# A minibinder against a FecR protein domain-containing protein

The target is a FecR protein domain-containing protein from Hyphomicrobiales.

Target sequence: MLYVRHAATVALSVVMLAPLPLKAAETVGQAVLIKTEVRGAGGPLAVDDPVHRDEQIRTSLSGLGQFTFRDGTKLAVGAGSSVTIDKFVFDDSGSVKKLTINAAKGTFRWMSGNSDHSAYQIVTPAGTIGVRGTAFDFYVGANGVTAVVLLNGAAQFCGAGGCRQLKEQCDCVVAKRNGEISDPRRVNRDTLKKLGNQRALPFLSGDQQLSGRMGFVGGGCGLSTASKEPPNGISPRSAPANNPAPAQPNTPSVQSTPETPHTQAATPSTPATPSTPKDHDHHHHDRGDHDDEDDQGHDRDNGDRDGEHQHR

Starting binder sequence: MSEEEIEELRAERRKALKKWRALQDQIAPRMEKVWDGKGDSPEFQEELRRLHREQGKYFDKYFELTEKLNQ

All structures and binding effects described here are computed predictions, and none should be taken as an experimental finding.

## The two helices along the target's strands

With Y62W, in the binder's second helix, binding is expected to stay level with the starting design. Y62 has no steady contact with the target, and the larger tryptophan only grazes target Q56 and A104. The position seems too peripheral for a bigger ring to bury useful surface, and the tyrosine stays.

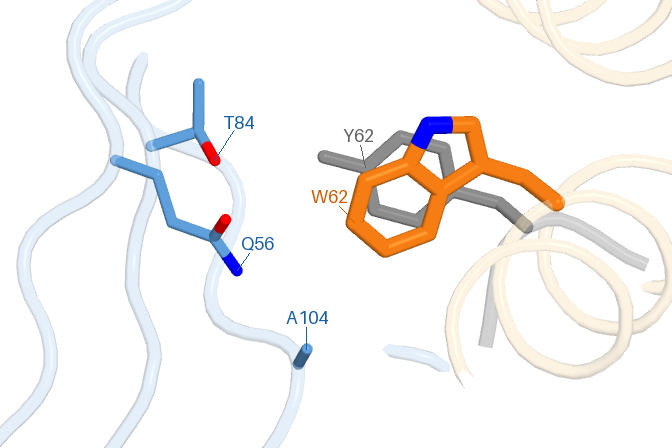
Y62W beside target Q56, T84 and A104, with the old side chain in gray, the new one in orange and target residues in blue. Throughout, dashed lines are the polar contacts of just the one model drawn; some don't hold up in repeat predictions, and the text doesn't count them.

Predicted affinity after I27R, in the first helix, is sharply reduced. I27 only brushes target T128, yet with arginine there the binder can no longer be placed on the target with confidence. That leaves no new contacts to read, but a long, charged side chain may be hard to accommodate where a compact hydrophobic one sits. The change is dropped.

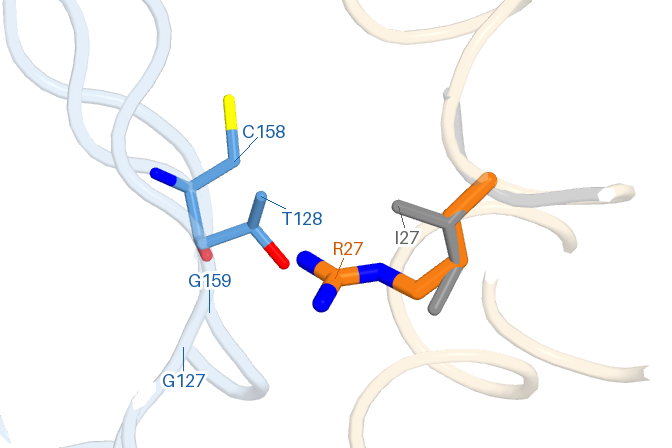
I27R laid onto the earlier design's pose, near target G127, T128, C158 and G159.

The E32N mutant should bind about as well as the starting design. Binder E32, on the first helix, hydrogen-bonds to target H117, rests against S118 and forms a salt bridge with R132. The shorter, neutral asparagine keeps only the S118 contact. Those polar bonds apparently add little, perhaps because they hardly repay the cost of stripping water from a carboxylate. E32 remains.

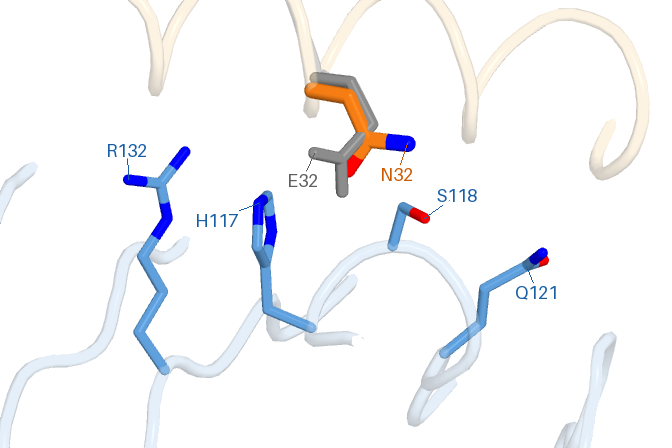
E32N with target H117, S118, Q121 and R132.

F59L, in the second helix, is predicted to make the binder more potent than the starting design. The phenylalanine lies against target T124 and P125, whereas the leucine settles on V123. Other packing appears too: binder W20 against target D86, binder D60 against target R177, and binder F63 against target N102. A smaller hydrophobic side chain may let the helices seat better on the strands. F59L is carried forward.

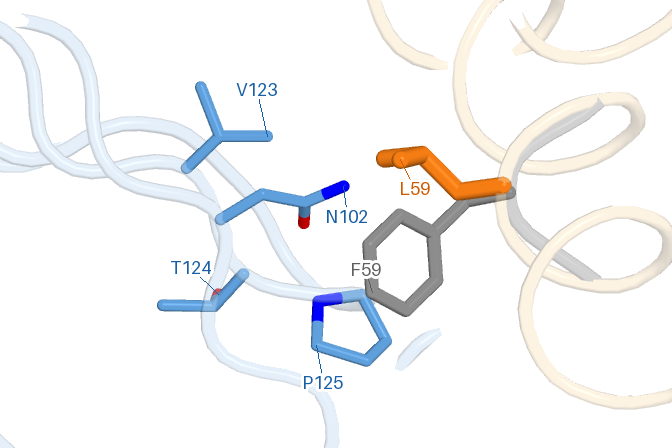
F59L, with the old binder laid onto the new pose, beside target N102, V123, T124 and P125.

## The first helix and its partners, from target D54 to Q156

Once D36S is introduced, binding is expected to decrease relative to the best design so far, the F59L mutant. Binder D36 forms a salt bridge with target R132, while serine finds no lasting partner. Binder L48 picks up target C158, but binder R21 loses a hydrogen bond to the backbone of target D86, and binder L59 and F63 come off target V123 and N102, respectively. The cost could come from this wider shift as much as from the missing charge. D36 is kept.

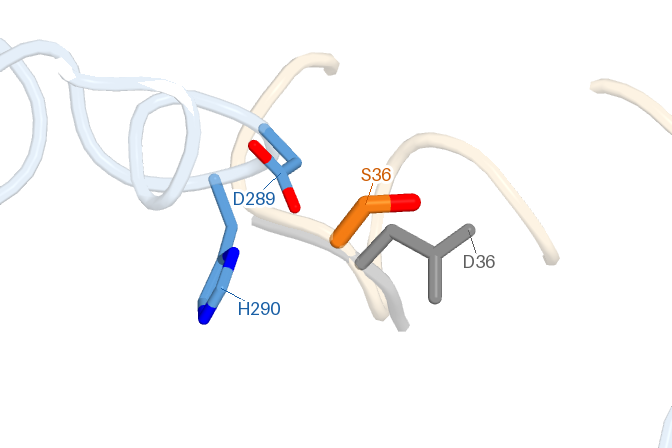
D36S, with the old binder laid onto the new pose and target D289 and H290 drawn.

Modelled affinity after R21F is greatly reduced. Binder R21 forms salt bridges with target D54 and D86, and also lies against D86 and hydrogen-bonds to its backbone. With phenylalanine, no reliable binding pose emerges. The ring can neither balance the aspartates' charge nor donate that hydrogen bond, which suggests that the arginine is an anchor on this acidic patch. It stays in place.

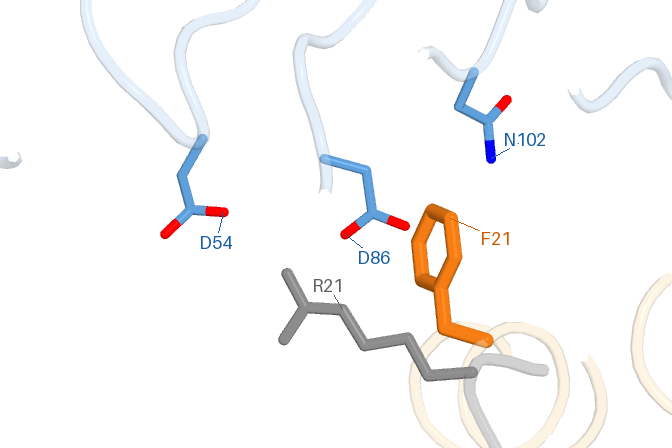
R21F beside target D54, D86 and N102.

The M31T mutant is predicted to bind far less tightly than the best design so far. Binder M31 stretches across target T128, Q156 and C158. Threonine preserves the backbone hydrogen bond to Q156 but packs only against C158. Further along the helix, binder Q24 loses target V123 and binder A28 loses target Q121. A short, branched side chain probably cannot fill the space that flexible methionine occupies, and it is also less suited to a helix. M31 is retained.

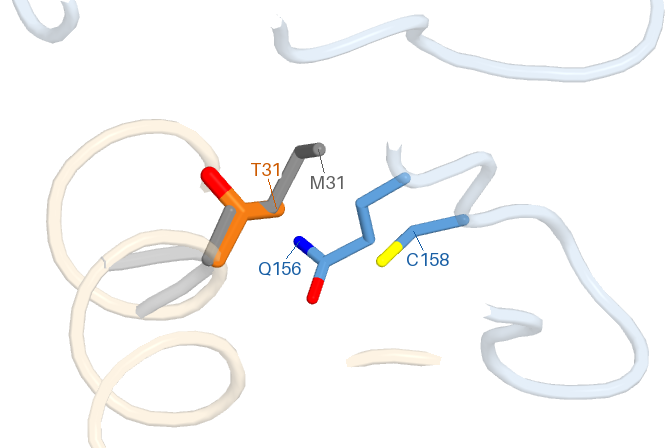
M31T, with the old binder laid onto the new pose, next to target Q156 and C158.

V34N is computed to make the binder much more potent than the best design so far. Binder V34 sits against target Q156 and C163, and asparagine trades that packing for a hydrogen bond to Q156. The likely explanation is that a polar glutamine is better served by an amide partner than by valine's methyl groups. V34N is carried forward alongside F59L.

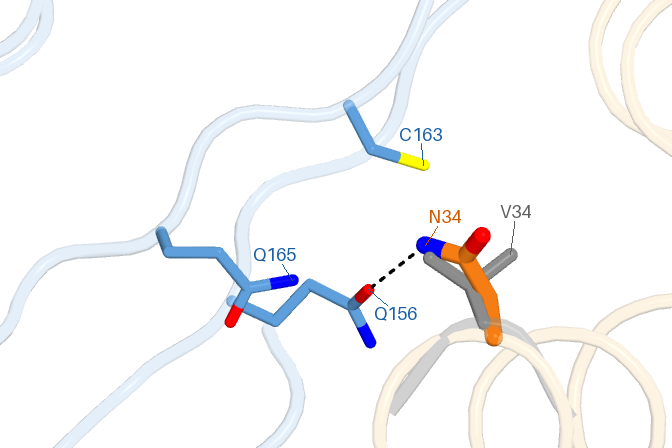
V34N with target Q156, C163 and Q165.

With I27S, binding is expected to stay level with the best design so far, now V34N/F59L. Serine gives up the isoleucine's glancing contact with target T128. Binder R21 and Q24 gain contacts with target K87, while binder Q24 slips off target V123, binder M31 stops packing against target Q156, and binder H52 loses its hydrogen bond to target T128. Since a small polar residue is tolerated, the trouble with I27R probably lies in arginine's size or charge. I27 stays.

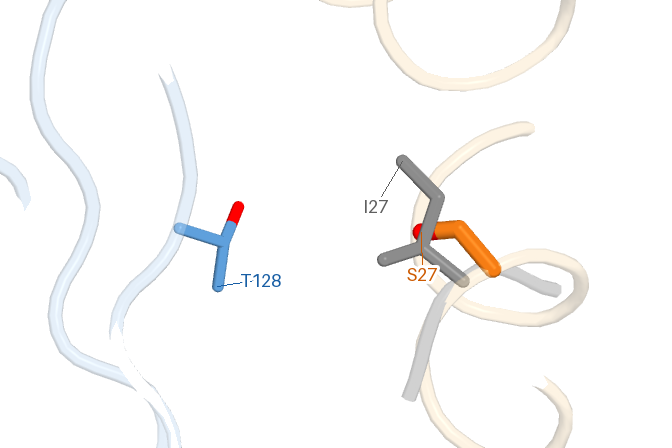
I27S beside target T128.

## The surface around target N102, H117 and V123

Predicted affinity after L59E falls steeply. Binder L59 rests on target V123, and the glutamate mutant yields no trustworthy pose. Placing a carboxylate against this nonpolar patch would presumably remove its water without supplying a countercharge. Taken with F59L, this points to a site that favors a hydrophobic side chain of moderate size, and the leucine is kept.

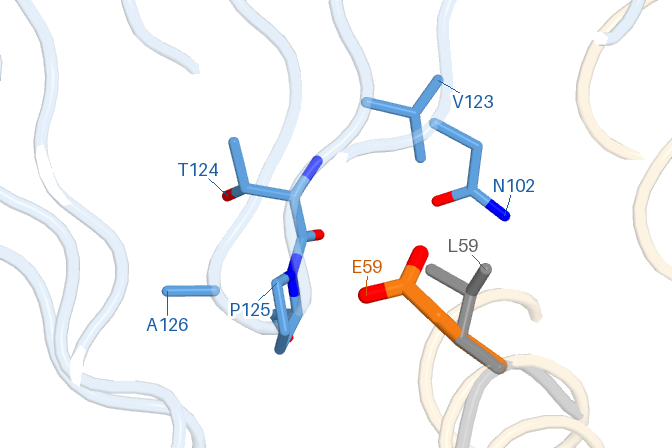
L59E laid onto the earlier design's pose, among target N102, V123, T124, P125 and A126.

The E32Y mutant should, by prediction, bind as well as the best design so far. Tyrosine gives up the glutamate's salt bridge with target R132, but it lies against target H117 and S118 and hydrogen-bonds to the backbone of H117 and V131. Binder W35 gains target Q165, while binder M31 loses its packing against target Q156. As with asparagine, different contacts give much the same result, suggesting a permissive position. The change is not adopted.

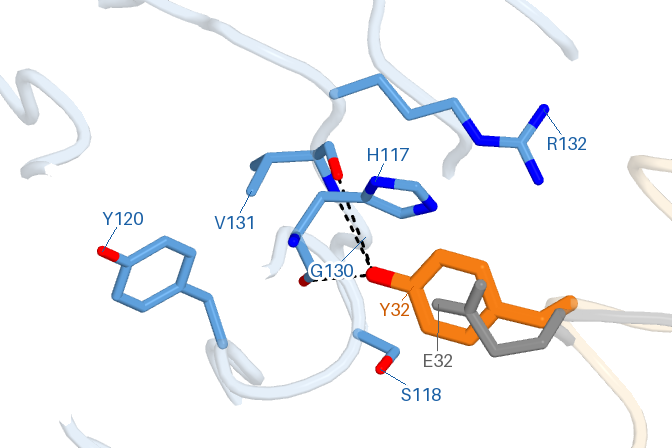
E32Y with target H117, S118, Y120, G130, V131 and R132.

W20L, on the first helix, is predicted to render the binder more potent than the best design so far. The tryptophan leans on target D86 and N102, whereas leucine merely skims N102. Its neighbors do more, however: binder R21 now packs against target K87, and binder Q24 gains a hydrogen bond to target N102 and a backbone hydrogen bond with Q121. Removing the bulky ring may give them room to engage. Binder D36 loses its salt bridge with target R132, so that bridge alone is unlikely to explain the D36S result. W20L joins V34N and F59L.

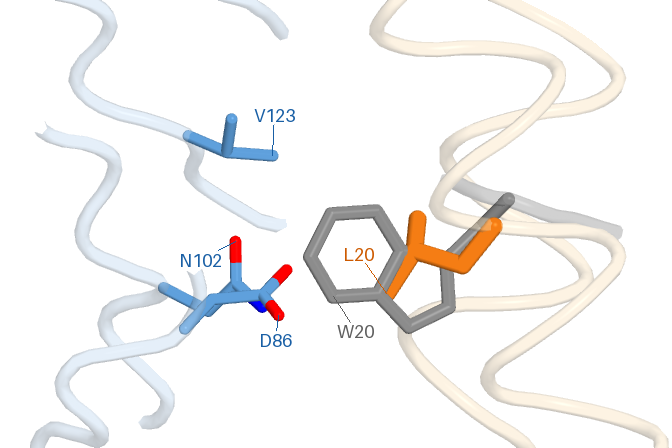
W20L beside target D86, N102 and V123.

## Polar side chains along both helices

Once D25E is made in the first helix, binding is expected to match the best design so far. Binder D25 pairs with target K87 in this design, and the longer glutamate reaches both K87 and K98. Meanwhile binder R21 stops packing against target D86. The effects may offset each other, or an added bridge to a flexible lysine may simply be worth little. D25 remains.

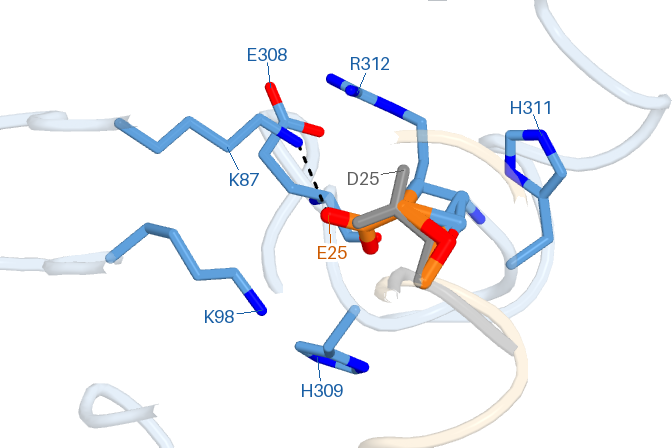
D25E, with the old binder laid onto the new pose, showing target K87, K98, E308, H309, H311 and R312.

Computed affinity after E32A is essentially unchanged. Alanine loses the glutamate's contacts with target H117 and S118 and only just reaches R132. Binder D36 recovers its salt bridge with that arginine, and binder W35 exchanges target Q165 for V131. D36 may be compensating, although the three neutral changes at position 32 also fit a side chain that contributes little. The glutamate is left as it is.

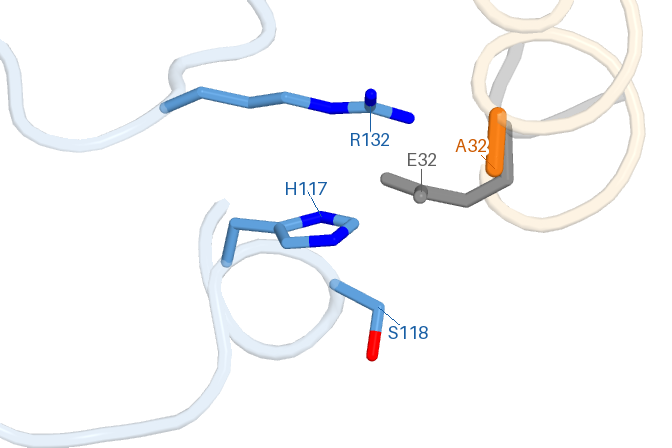
E32A with target H117, S118 and R132.

The Q55N mutant, in the second helix, is expected to bind as tightly as the best design so far. Binder Q55 lies against target V123 and hydrogen-bonds to T128. Asparagine, one methylene shorter, loses that bond and only brushes V123, and binder L59 also loses its contact with that valine. The contacts do not explain why these losses cost so little. Q55 is retained.

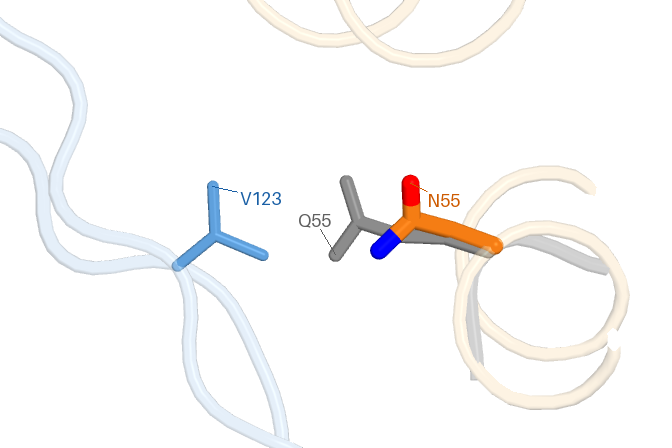
Q55N, with the old binder laid onto the new pose, beside target V123.

R53M is predicted to leave the binder about as potent as the best design so far. Binder R53, on the second helix, rests on A160 in a target loop, which methionine touches only lightly. The arginine makes no salt bridge with the target, which may be why its charge is dispensable. This change is not carried forward.

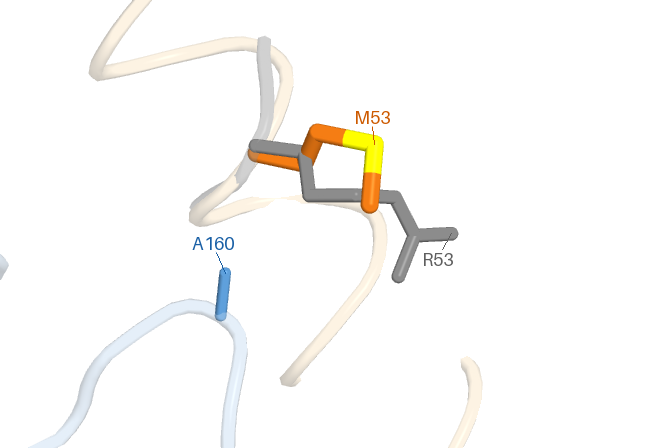
R53M beside target A160.

## The interface as a whole

The best design overall is W20L/V34N/F59L. It has a confidently modelled interface and is predicted to bind far better than the starting design.

Final binder sequence: MSEEEIEELRAERRKALKKLRALQDQIAPRMEKNWDGKGDSPEFQEELRRLHREQGKYLDKYFELTEKLNQ

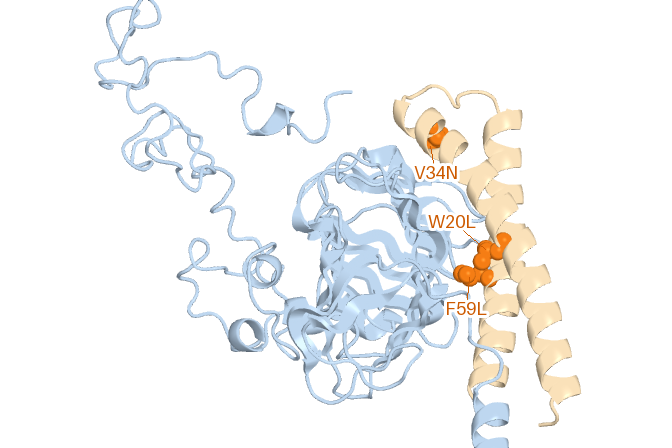
The final complex, with the target in pale blue, the binder in pale orange and the side chains changed by W20L/V34N/F59L as orange spheres.

On the binder's first helix, the predictions favor an arginine at 21 facing target D54 and D86, a long, flexible hydrophobic residue such as methionine at 31 across target T128, Q156 and C158, and an asparagine at 34 to hydrogen-bond with target Q156. They prefer leucine to the original aromatic residues at binder positions 20 and 59, near target N102 and V123, and aspartate to serine at 36, though the reason for that is less clear. Binder Q24, W35, R49, H52, D60, F63 and N70 also line the modelled interface, but no mutant tests them directly.

Binder position 32 accepts quite varied side chains, and the single changes tried at 25, 53 and 55 make little predicted difference. Position 27 tolerates isoleucine or serine. The changes to avoid, according to the predictions, are an arginine at 27, an uncharged aromatic ring at 21, a short, branched residue like threonine at 31, and a negative charge at 59 against the target's nonpolar patch.